# A nanobody against InvB, change by change

The starting design was a nanobody modelled against InvB, a chaperone of type III secretion.

Target sequence: MHYNIAERLRKTLSNMGYPVESSQFDAHSTIEISFTNIPSLYFSVIDDRLWLWSALDWMDSSTFTSWGAELWEELQAALCWVVTGQPVLGQGSEGYELKALVDDHCFDEESRLEELLEGFYVLCVRLSDRFSQSR

Starting nanobody: QVQLVESGGGLVQAGGSLRLSCAASGFTSSFKYMHWYRQAPGKEREWVAAILSSGRYPHYADSVKGRFTISRDNAKNTVYLQMNSLKPEDTAVYYCNVRDFYINEPGDDYWGQGTQVTVSS

Predicted complex (target, then binder):
């Protein structure tokens, strides 16, 4: 039996009032949630699992040198509906990424996806506010 | 189009309280992420608090946690900031911010004109 995680996500987002076109997201594509002054959030389906992530374009290795302890503190915040209970900050092919593997039960209620998205969003806002303004 | 109007600022003695309001109109999105930022003279604007569309989990900067409370009235499209136990360090222009987004389309970022809060010792 095949779970269509992309269809579940599209339906849930539509029920939350977000415009979603089926041609823009399937099991092999990525949804972008764009903002003007903070990095975008993305949902991607990889190996039938849903990831929520952001490319922290402002971050580089000097961020860790300057702010490592403070960054560690921020990353300890609990995040609902994530398999590990917390996001992971790692280095991808195009830079640093904040990533969370979405719990399968996130789609059992509309409020759970909203809670996850809000928690992840606020973490991105806090990271940008504290660490991207070194200039 | 989109308009954010802050009110409720003023002069208050240390230890006092103020309640800020931000009335928002003209939004076309069902999600409106609402924030308060502040900017003291000679400093960069800093994030103070956020309340998102669910209203369930307000969020605060460490410097104001326990003293400030953000809330929203969705029927009035208004966000509030209750500021208690005010300190001289809270003196700033307080700005309402709304971030709006679409799936696979660029989002918007709206700011009010600000309201002055001055806390005297």
């Amino acid at each position: 039996m095949h779970y269509n995680i992309a269809e579940r996500l599209r339906k849930t987002l539509s029920n939350m009032g977000y415009p979603v076109e089926s041609s823009q997201f399937d099991a092999h594509s990525t949804i972008e949630i764009s903002f003007t002054n903070i990095p975008s959030l993305y949902f991607s389906v990889i190996d039938d699992r849903l990831w929520l992530w952001s490319a922290l374009d402002w971050m580089d290795s000097s961020t860790f040198t300057s702010w490592g302890a403070e960054l560690w503190e921020e990353l300890q915040a609990a995040l609902c509906w994530v398999v590990t209970g917390q996001p992971v900050l790692g280095q991808g092919s195009e830079g640093y990424e904040l990533k969370a593997l979405v719990d399968d039960h996130c789609f059992d209620e509309e409020s759970r996806l909203e809670e996850l998205l809000e928690g992840f969003y606020v973490l991105c806002v806090r990271l940008s506010d504290r660490f991207s303004q070194s200039r | 189009q989109v308009q954010l109007v802050e009110s409720g600022g003023g002069l208050v003695q240390a230890g006092g309280s103020l309640r800020l309001s931000c009335a928002a109109s003209g939004f076309t999105s069902s999600f409106k992420y609402m924030h308060w930022y502040r900017q003291a003279p000679g400093k960069e604007r800093e994030w103070v608090a956020a309340i998102l569309s669910s209203g369930r989990y307000p969020h605060y900067a460490d410097s104001v946690k326990g003293r400030f409370t953000i809330s929203r009235d969705n029927a009035k499209n208004t966000v509030y900031l209750q500021m208690n136990s005010l300190k001289p360090e809270d003196t700033a222009v307080y700005y309402c911010n709304v971030r709006d987004f679409y799936i696979n389309e660029p989002g918007d970022d709206y700011w009010g004109q600000g309201t002055q809060v001055t806390v005297s010792s």

Everything said here about structures and binding comes from computed predictions, with nothing measured. Residues are numbered sequentially along each chain, not by an antibody scheme.

The nanobody sat across two neighbouring surfaces. Its CDR3 ran beside the target's Glu32 to Asn37 segment, a strand and the loop after it, and placed Phe101 and Ile103 against hydrophobic residues around target Tyr18. CDR1, CDR2 and framework Trp47 covered a helical face bearing the target's Glu118, Tyr121 and Val122.

Each round altered the best design so far, called the parent.

## CDR3 along the strand, CDR2 at the helix

Round 1 combined Tyr102Asp with Asp108Gln and was predicted to be neutral, so the parent stayed. Both original residues had only grazed InvB. The new Asp102 formed a backbone-to-backbone hydrogen bond with target Ser34, while Gln108 found no lasting partner. Elsewhere, gains such as a salt bridge from binder Asp62 to target Arg130 may have been offset by binder Phe31 leaving target Met16 and Tyr18.

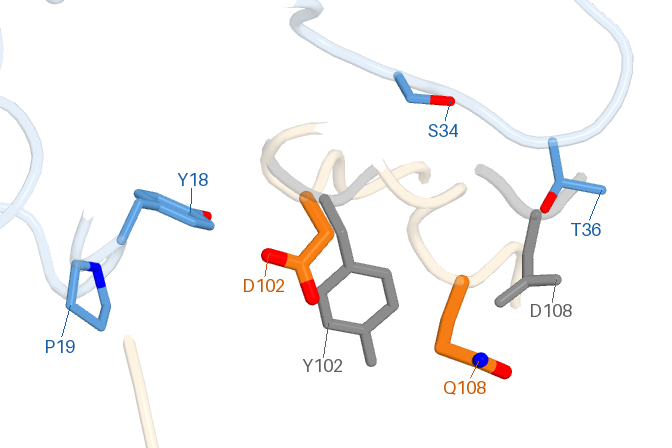
Tyr102Asp and Asp108Gln near target Tyr18, Ser34 and Thr36, with old side chains gray, new ones orange and target residues blue. Here and below, any dashes link polar atoms that lie close in one sampled model; only those that persist from model to model count as bonds in the text.

Round 2 tried Ile103Val with Glu105Lys, and predicted affinity was far lower. Ile103 had rested against the target's Tyr18, Val20 and Ile31; valine, a carbon shorter, no longer reached Tyr18. Position 105 only brushed target Ser34 either way. A less well filled hydrophobic patch is a plausible cause, although the charge reversal may also have mattered.

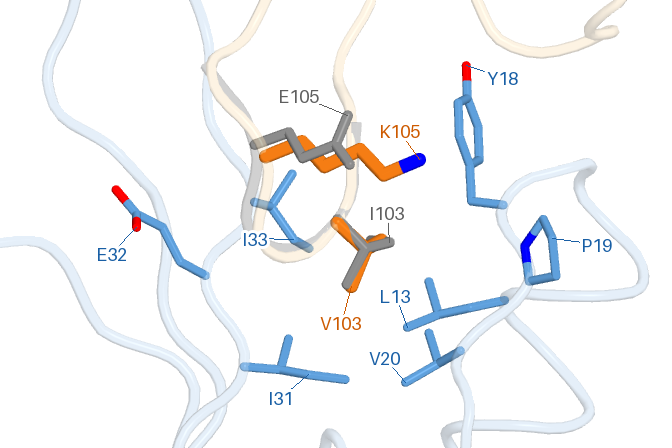
Ile103Val and Glu105Lys with target Tyr18, Val20 and Ile31.

In round 3, Ser54Asn and Phe101Ile together ranked far worse. Ser54 had hydrogen-bonded to target Glu114 and Glu118, and the Phe101 ring had lain against target Tyr18, Ile33 and Phe35. The variant could not be placed reliably on InvB, and disturbing either site might account for that.

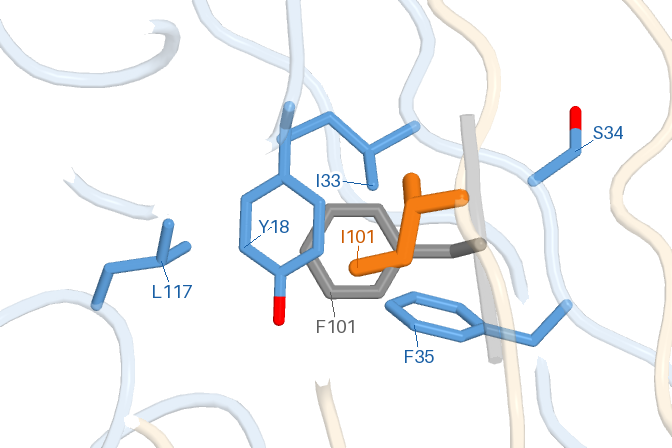
Phe101Ile among target Tyr18, Ile33 and Phe35.

Round 4 made the single change Gly107Pro, which was predicted to be deleterious. The glycine backbone had hydrogen-bonded to target Ser34 and Thr36. Proline instead leaned on those residues and on target Phe35. With a rigid ring and no amide hydrogen, it probably could not reproduce glycine's close backbone pairing.

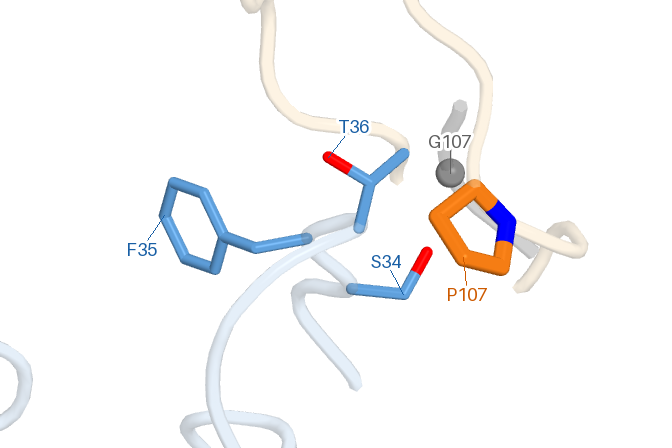
Gly107Pro beside target Ser34, Phe35 and Thr36.

Round 5 brought Tyr102Lys and Asp108Glu. Predicted affinity was higher, and this design became the parent. Lys102 paired its backbone with that of target Ser34, while Glu108 stayed at the fringe of target Thr36. Asp102 had made the same bond in round 1 without a net benefit, so that bond alone does not explain the gain, and neither change can take sole credit.

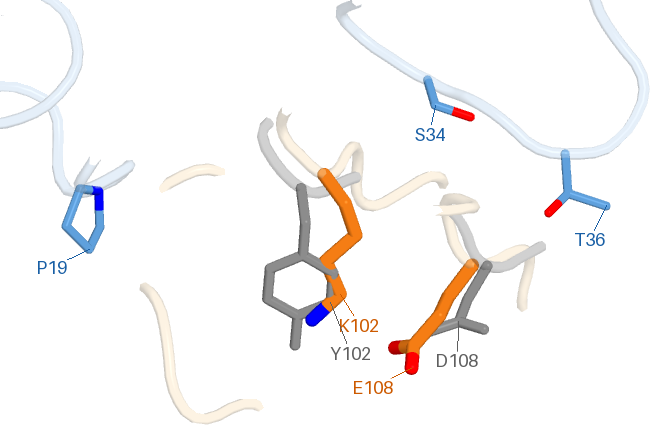
Tyr102Lys and Asp108Glu near target Pro19, Ser34 and Thr36.

Round 6 applied Gly107Pro to this parent, and the modelled interface deteriorated. Once more, packing replaced the backbone hydrogen bonds to target Ser34 and Thr36. The nanobody also shifted, and its His35 lost a hydrogen bond to target Tyr121, showing how a change in one loop can reach another.

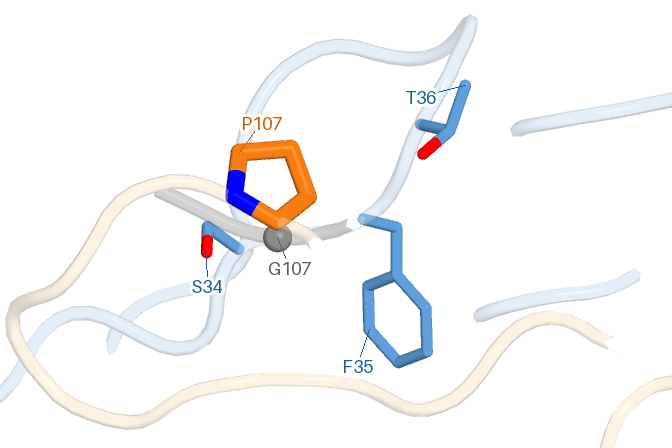
Gly107Pro and the target's Ser34 to Thr36 segment.

## The helical face around target Tyr121 and Val122

With Tyr33Pro in round 7, the nanobody was predicted to bind worse. The tyrosine had spanned target Phe35 and Tyr121, whereas the smaller proline touched only Tyr121. Binder Ser29 and Ser30 picked up contacts with target Tyr18 and Met16, but binder Trp47 lost its hold on target Arg126 and Asp129. In this parent, the trade was apparently unfavorable.

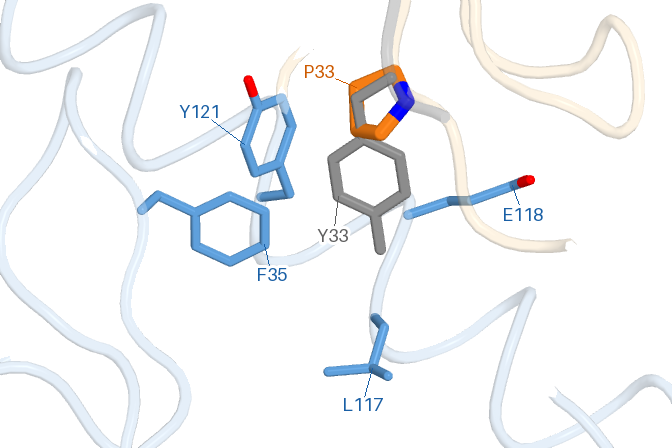
Tyr33Pro with target Phe35, Glu118 and Tyr121.

Round 8 paired His59Phe with Glu105Tyr. The design ranked better, and both changes were carried forward. Phe59 lay against target Val122, as histidine had, and a wholly nonpolar ring plausibly suits a valine better. Tyr105 only skimmed target Ser34, giving up a backbone hydrogen bond, while binder Tyr33 and Ser53 gained contacts with target Glu118. The share of each change remained unknown.

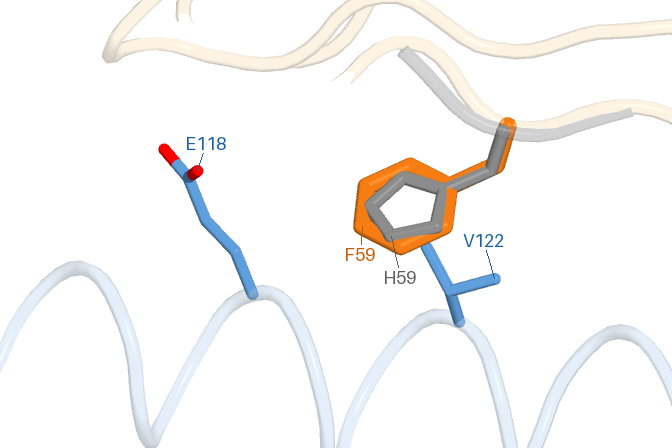
His59Phe beside target Glu118 and Val122.

His35Thr, in round 9, was predicted to be strongly deleterious. The histidine had both touched target Tyr121 and hydrogen-bonded to it. Threonine made no consistent contact, probably because it is too short to span the gap, even though it can form hydrogen bonds. Nearby, binder Tyr33 came away from target Phe35 and Glu118.

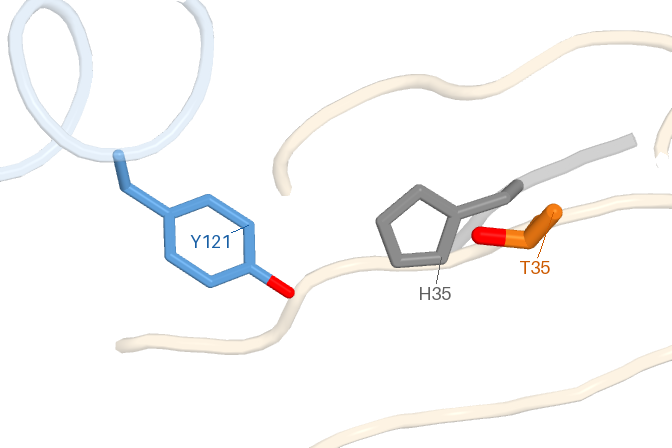
His35Thr and target Tyr121.

## CDR3 and CDR1 around target Tyr18 and Phe35

Round 10 introduced Asp100Glu and Phe101Ser, giving much lower predicted affinity. No dependable binding arrangement emerged. Asp100 had been peripheral, whereas serine at 101 removed a large ring from among target Tyr18, Ile33 and Phe35. Together with round 3, this suggested that Phe101 matters, though it was never changed alone.

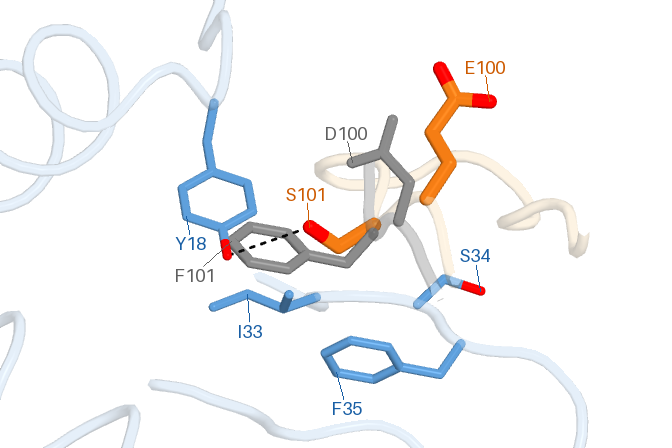
Asp100Glu and Phe101Ser with target Tyr18, Ile33, Ser34 and Phe35.

Round 11 tested Gly107Ser, which ranked worse. Serine kept a backbone hydrogen bond to target Ser34 and used its hydroxyl to reach the backbone of target Ser34 and Phe35, but the bond to target Thr36 disappeared. Even a small side chain may disturb the fit that glycine allows.

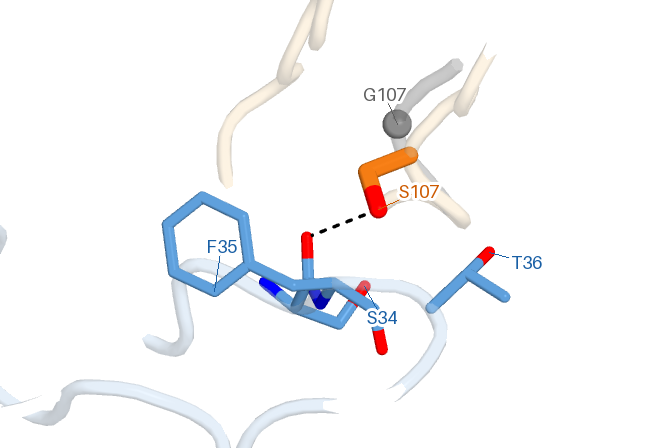
Gly107Ser beside target Ser34, Phe35 and Thr36.

Under Tyr33Lys and Gly107Trp in round 12, the modelled interface deteriorated sharply. The pair removed an aromatic ring from target Phe35, Glu118 and Tyr121 and put the bulkiest side chain where the binder's backbone had approached target Ser34. Either could be disruptive, and the variant's position was too uncertain to reveal new contacts.

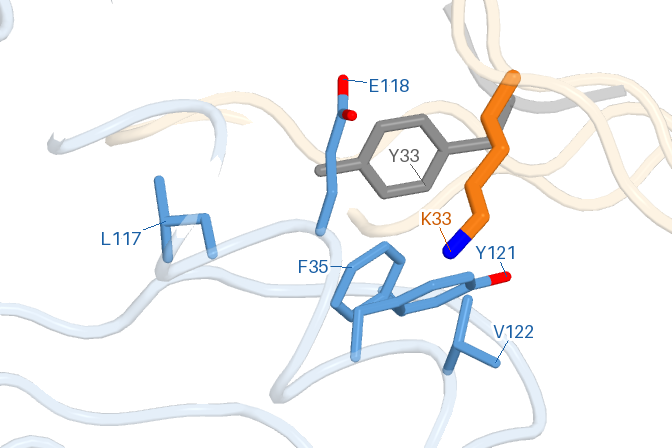
Tyr33Lys near target Phe35, Glu118 and Tyr121, with the variant laid onto the parent's pose.

Round 13 combined Lys32Gly and Pro106Thr, and the design was predicted to bind far worse. Lys32 had rested on target Tyr18 and hydrogen-bonded to it, while Pro106 had made only glancing contact with target Ser34 and Thr36. Adding a glycine and removing a proline might loosen both loops, but without a trustworthy model of the complex this remained conjecture.

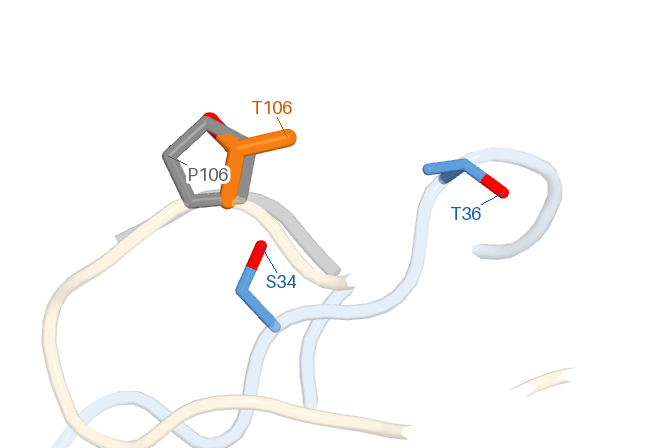
Pro106Thr near target Ser34 and Thr36.

Round 14 took Tyr33Lys alone, and it ranked far worse. Again the nanobody had no well-defined placement, so lysine was enough to do the damage without round 12's tryptophan. Although target Glu118 offered an opposite charge nearby, a flexible, charged side chain presumably sat poorly by the rings of target Phe35 and Tyr121.

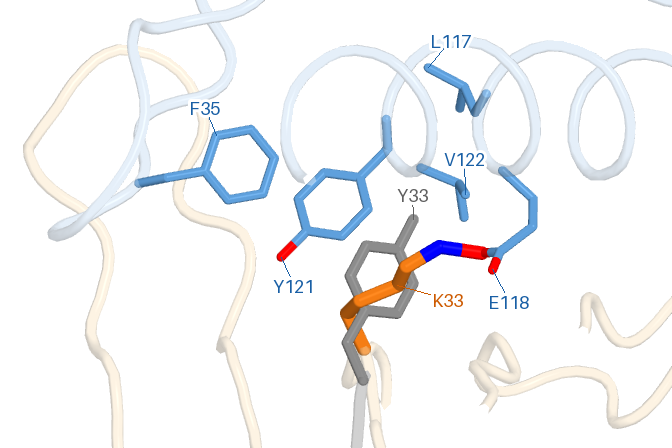
Tyr33Lys with target Phe35, Leu117, Glu118 and Tyr121.

Pro106Lys followed in round 15, and predicted affinity was lower. Like proline, lysine hardly engaged the target around Ser34 and Thr36, so the contacts offered little explanation. Proline may help by holding CDR3 in shape, which would also fit round 13.

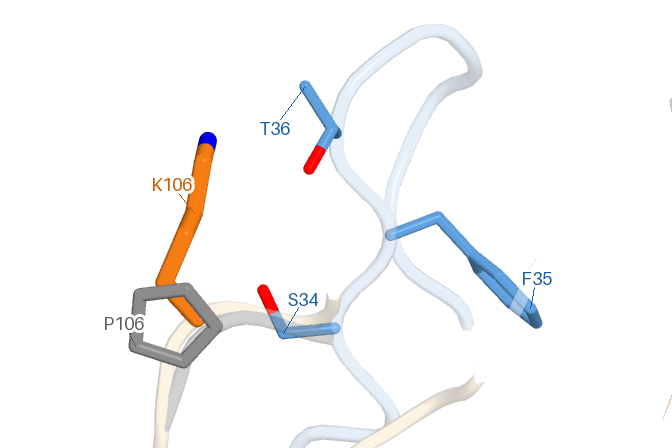
Pro106Lys beside target Ser34, Phe35 and Thr36.

## The acidic patch around target Glu118

In round 16, Ser53Pro and Arg56Lys were predicted to be highly deleterious. The Ser53 backbone had hydrogen-bonded to target Glu118; proline, which cannot donate such a bond, merely pressed against it. Arg56 had lightly touched target Ser111, Glu114 and Glu115, and Lys56 held no regular contact. The lost bond is a likely contributor, but the changes were not separated.

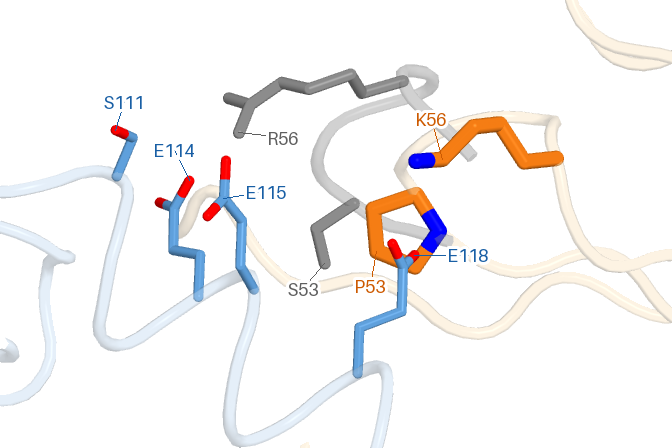
Ser53Pro and Arg56Lys with target Ser111, Glu114, Glu115 and Glu118.

Round 17 returned to Tyr33Pro. The modelled interface improved, and the variant became the parent. Proline gave up target Phe35 but kept both Glu118 and Tyr121, and binder Ser29 and Ser30 engaged target Tyr18 and Met16. Those serine contacts had also appeared in round 7, so they cannot alone explain the reversal. This time the parent carried Phe59 and Tyr105, proline reached target Glu118, and binder Trp47 stayed on target Arg126 and Asp129. The round 8 changes may have let CDR1 adjust at less cost along the helix.

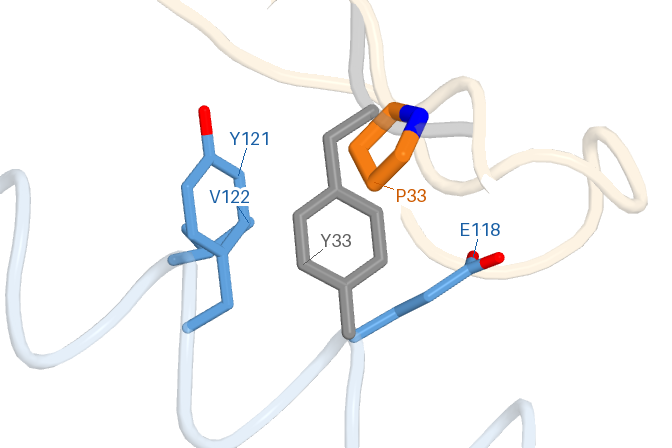
Tyr33Pro near target Glu118, Tyr121 and Val122, with the parent laid onto the variant's pose.

## The strand and its hydrophobic flank

Round 18 joined Ile103Val to Gly107Pro and ranked far worse, leaving the parent in place. No reliable complex was obtained. Ile103 had covered target Tyr18, Val20 and Ile31, and Gly107 had bonded to target Ser34 and Thr36, so the pair probably weakened CDR3's packing and backbone pairing at once.

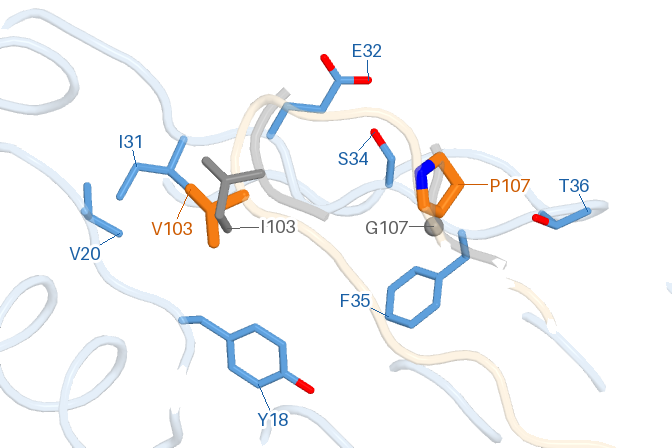
Ile103Val and Gly107Pro with target Tyr18, Val20, Ile31, Ser34 and Thr36.

## The whole interface

The best design came from round 17 and carried Tyr33Pro, His59Phe, Tyr102Lys, Glu105Tyr and Asp108Glu. It ranked far better than the start, and its interface was predicted with confidence.

Final nanobody: QVQLVESGGGLVQAGGSLRLSCAASGFTSSFKPMHWYRQAPGKEREWVAAILSSGRYPFYADSVKGRFTISRDNAKNTVYLQMNSLKPEDTAVYYCNVRDFKINYPGEDYWGQGTQVTVSS

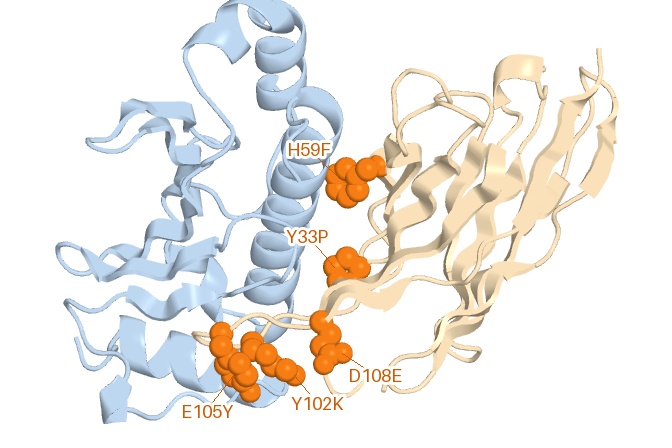
The final complex, with InvB pale blue, the nanobody pale orange and the side chains that differ from the start as orange spheres.

Along InvB's strand and loop, the predictions favored a CDR3 that pairs through its backbone: binder Asn104 with target Glu32, and binder Lys102 and Gly107 with target Ser34. They preferred glycine at 107 and proline at 106 to every replacement tried. The hydrophobic surface around target Tyr18 appeared to need large nonpolar side chains, supplied by binder Phe101 and Ile103, though that evidence came from paired changes.

On the helix, the favored design met target Tyr121 with His35 and Arg99, both long enough to pack and hydrogen-bond. It offered target Glu118 hydrogen bonds from Ser53, covered target Val122 with Phe59, and laid Trp47 over target Arg126 and Asp129. At binder position 33, proline outranked tyrosine only once Phe59 and Tyr105 were present, so a rejected change can be worth revisiting in a new parent.

The predictions argued against lysine at binder position 33, shorter side chains at 35 and probably at 101 and 103, and proline where the backbone hydrogen-bonds to InvB, as at 107 and probably 53.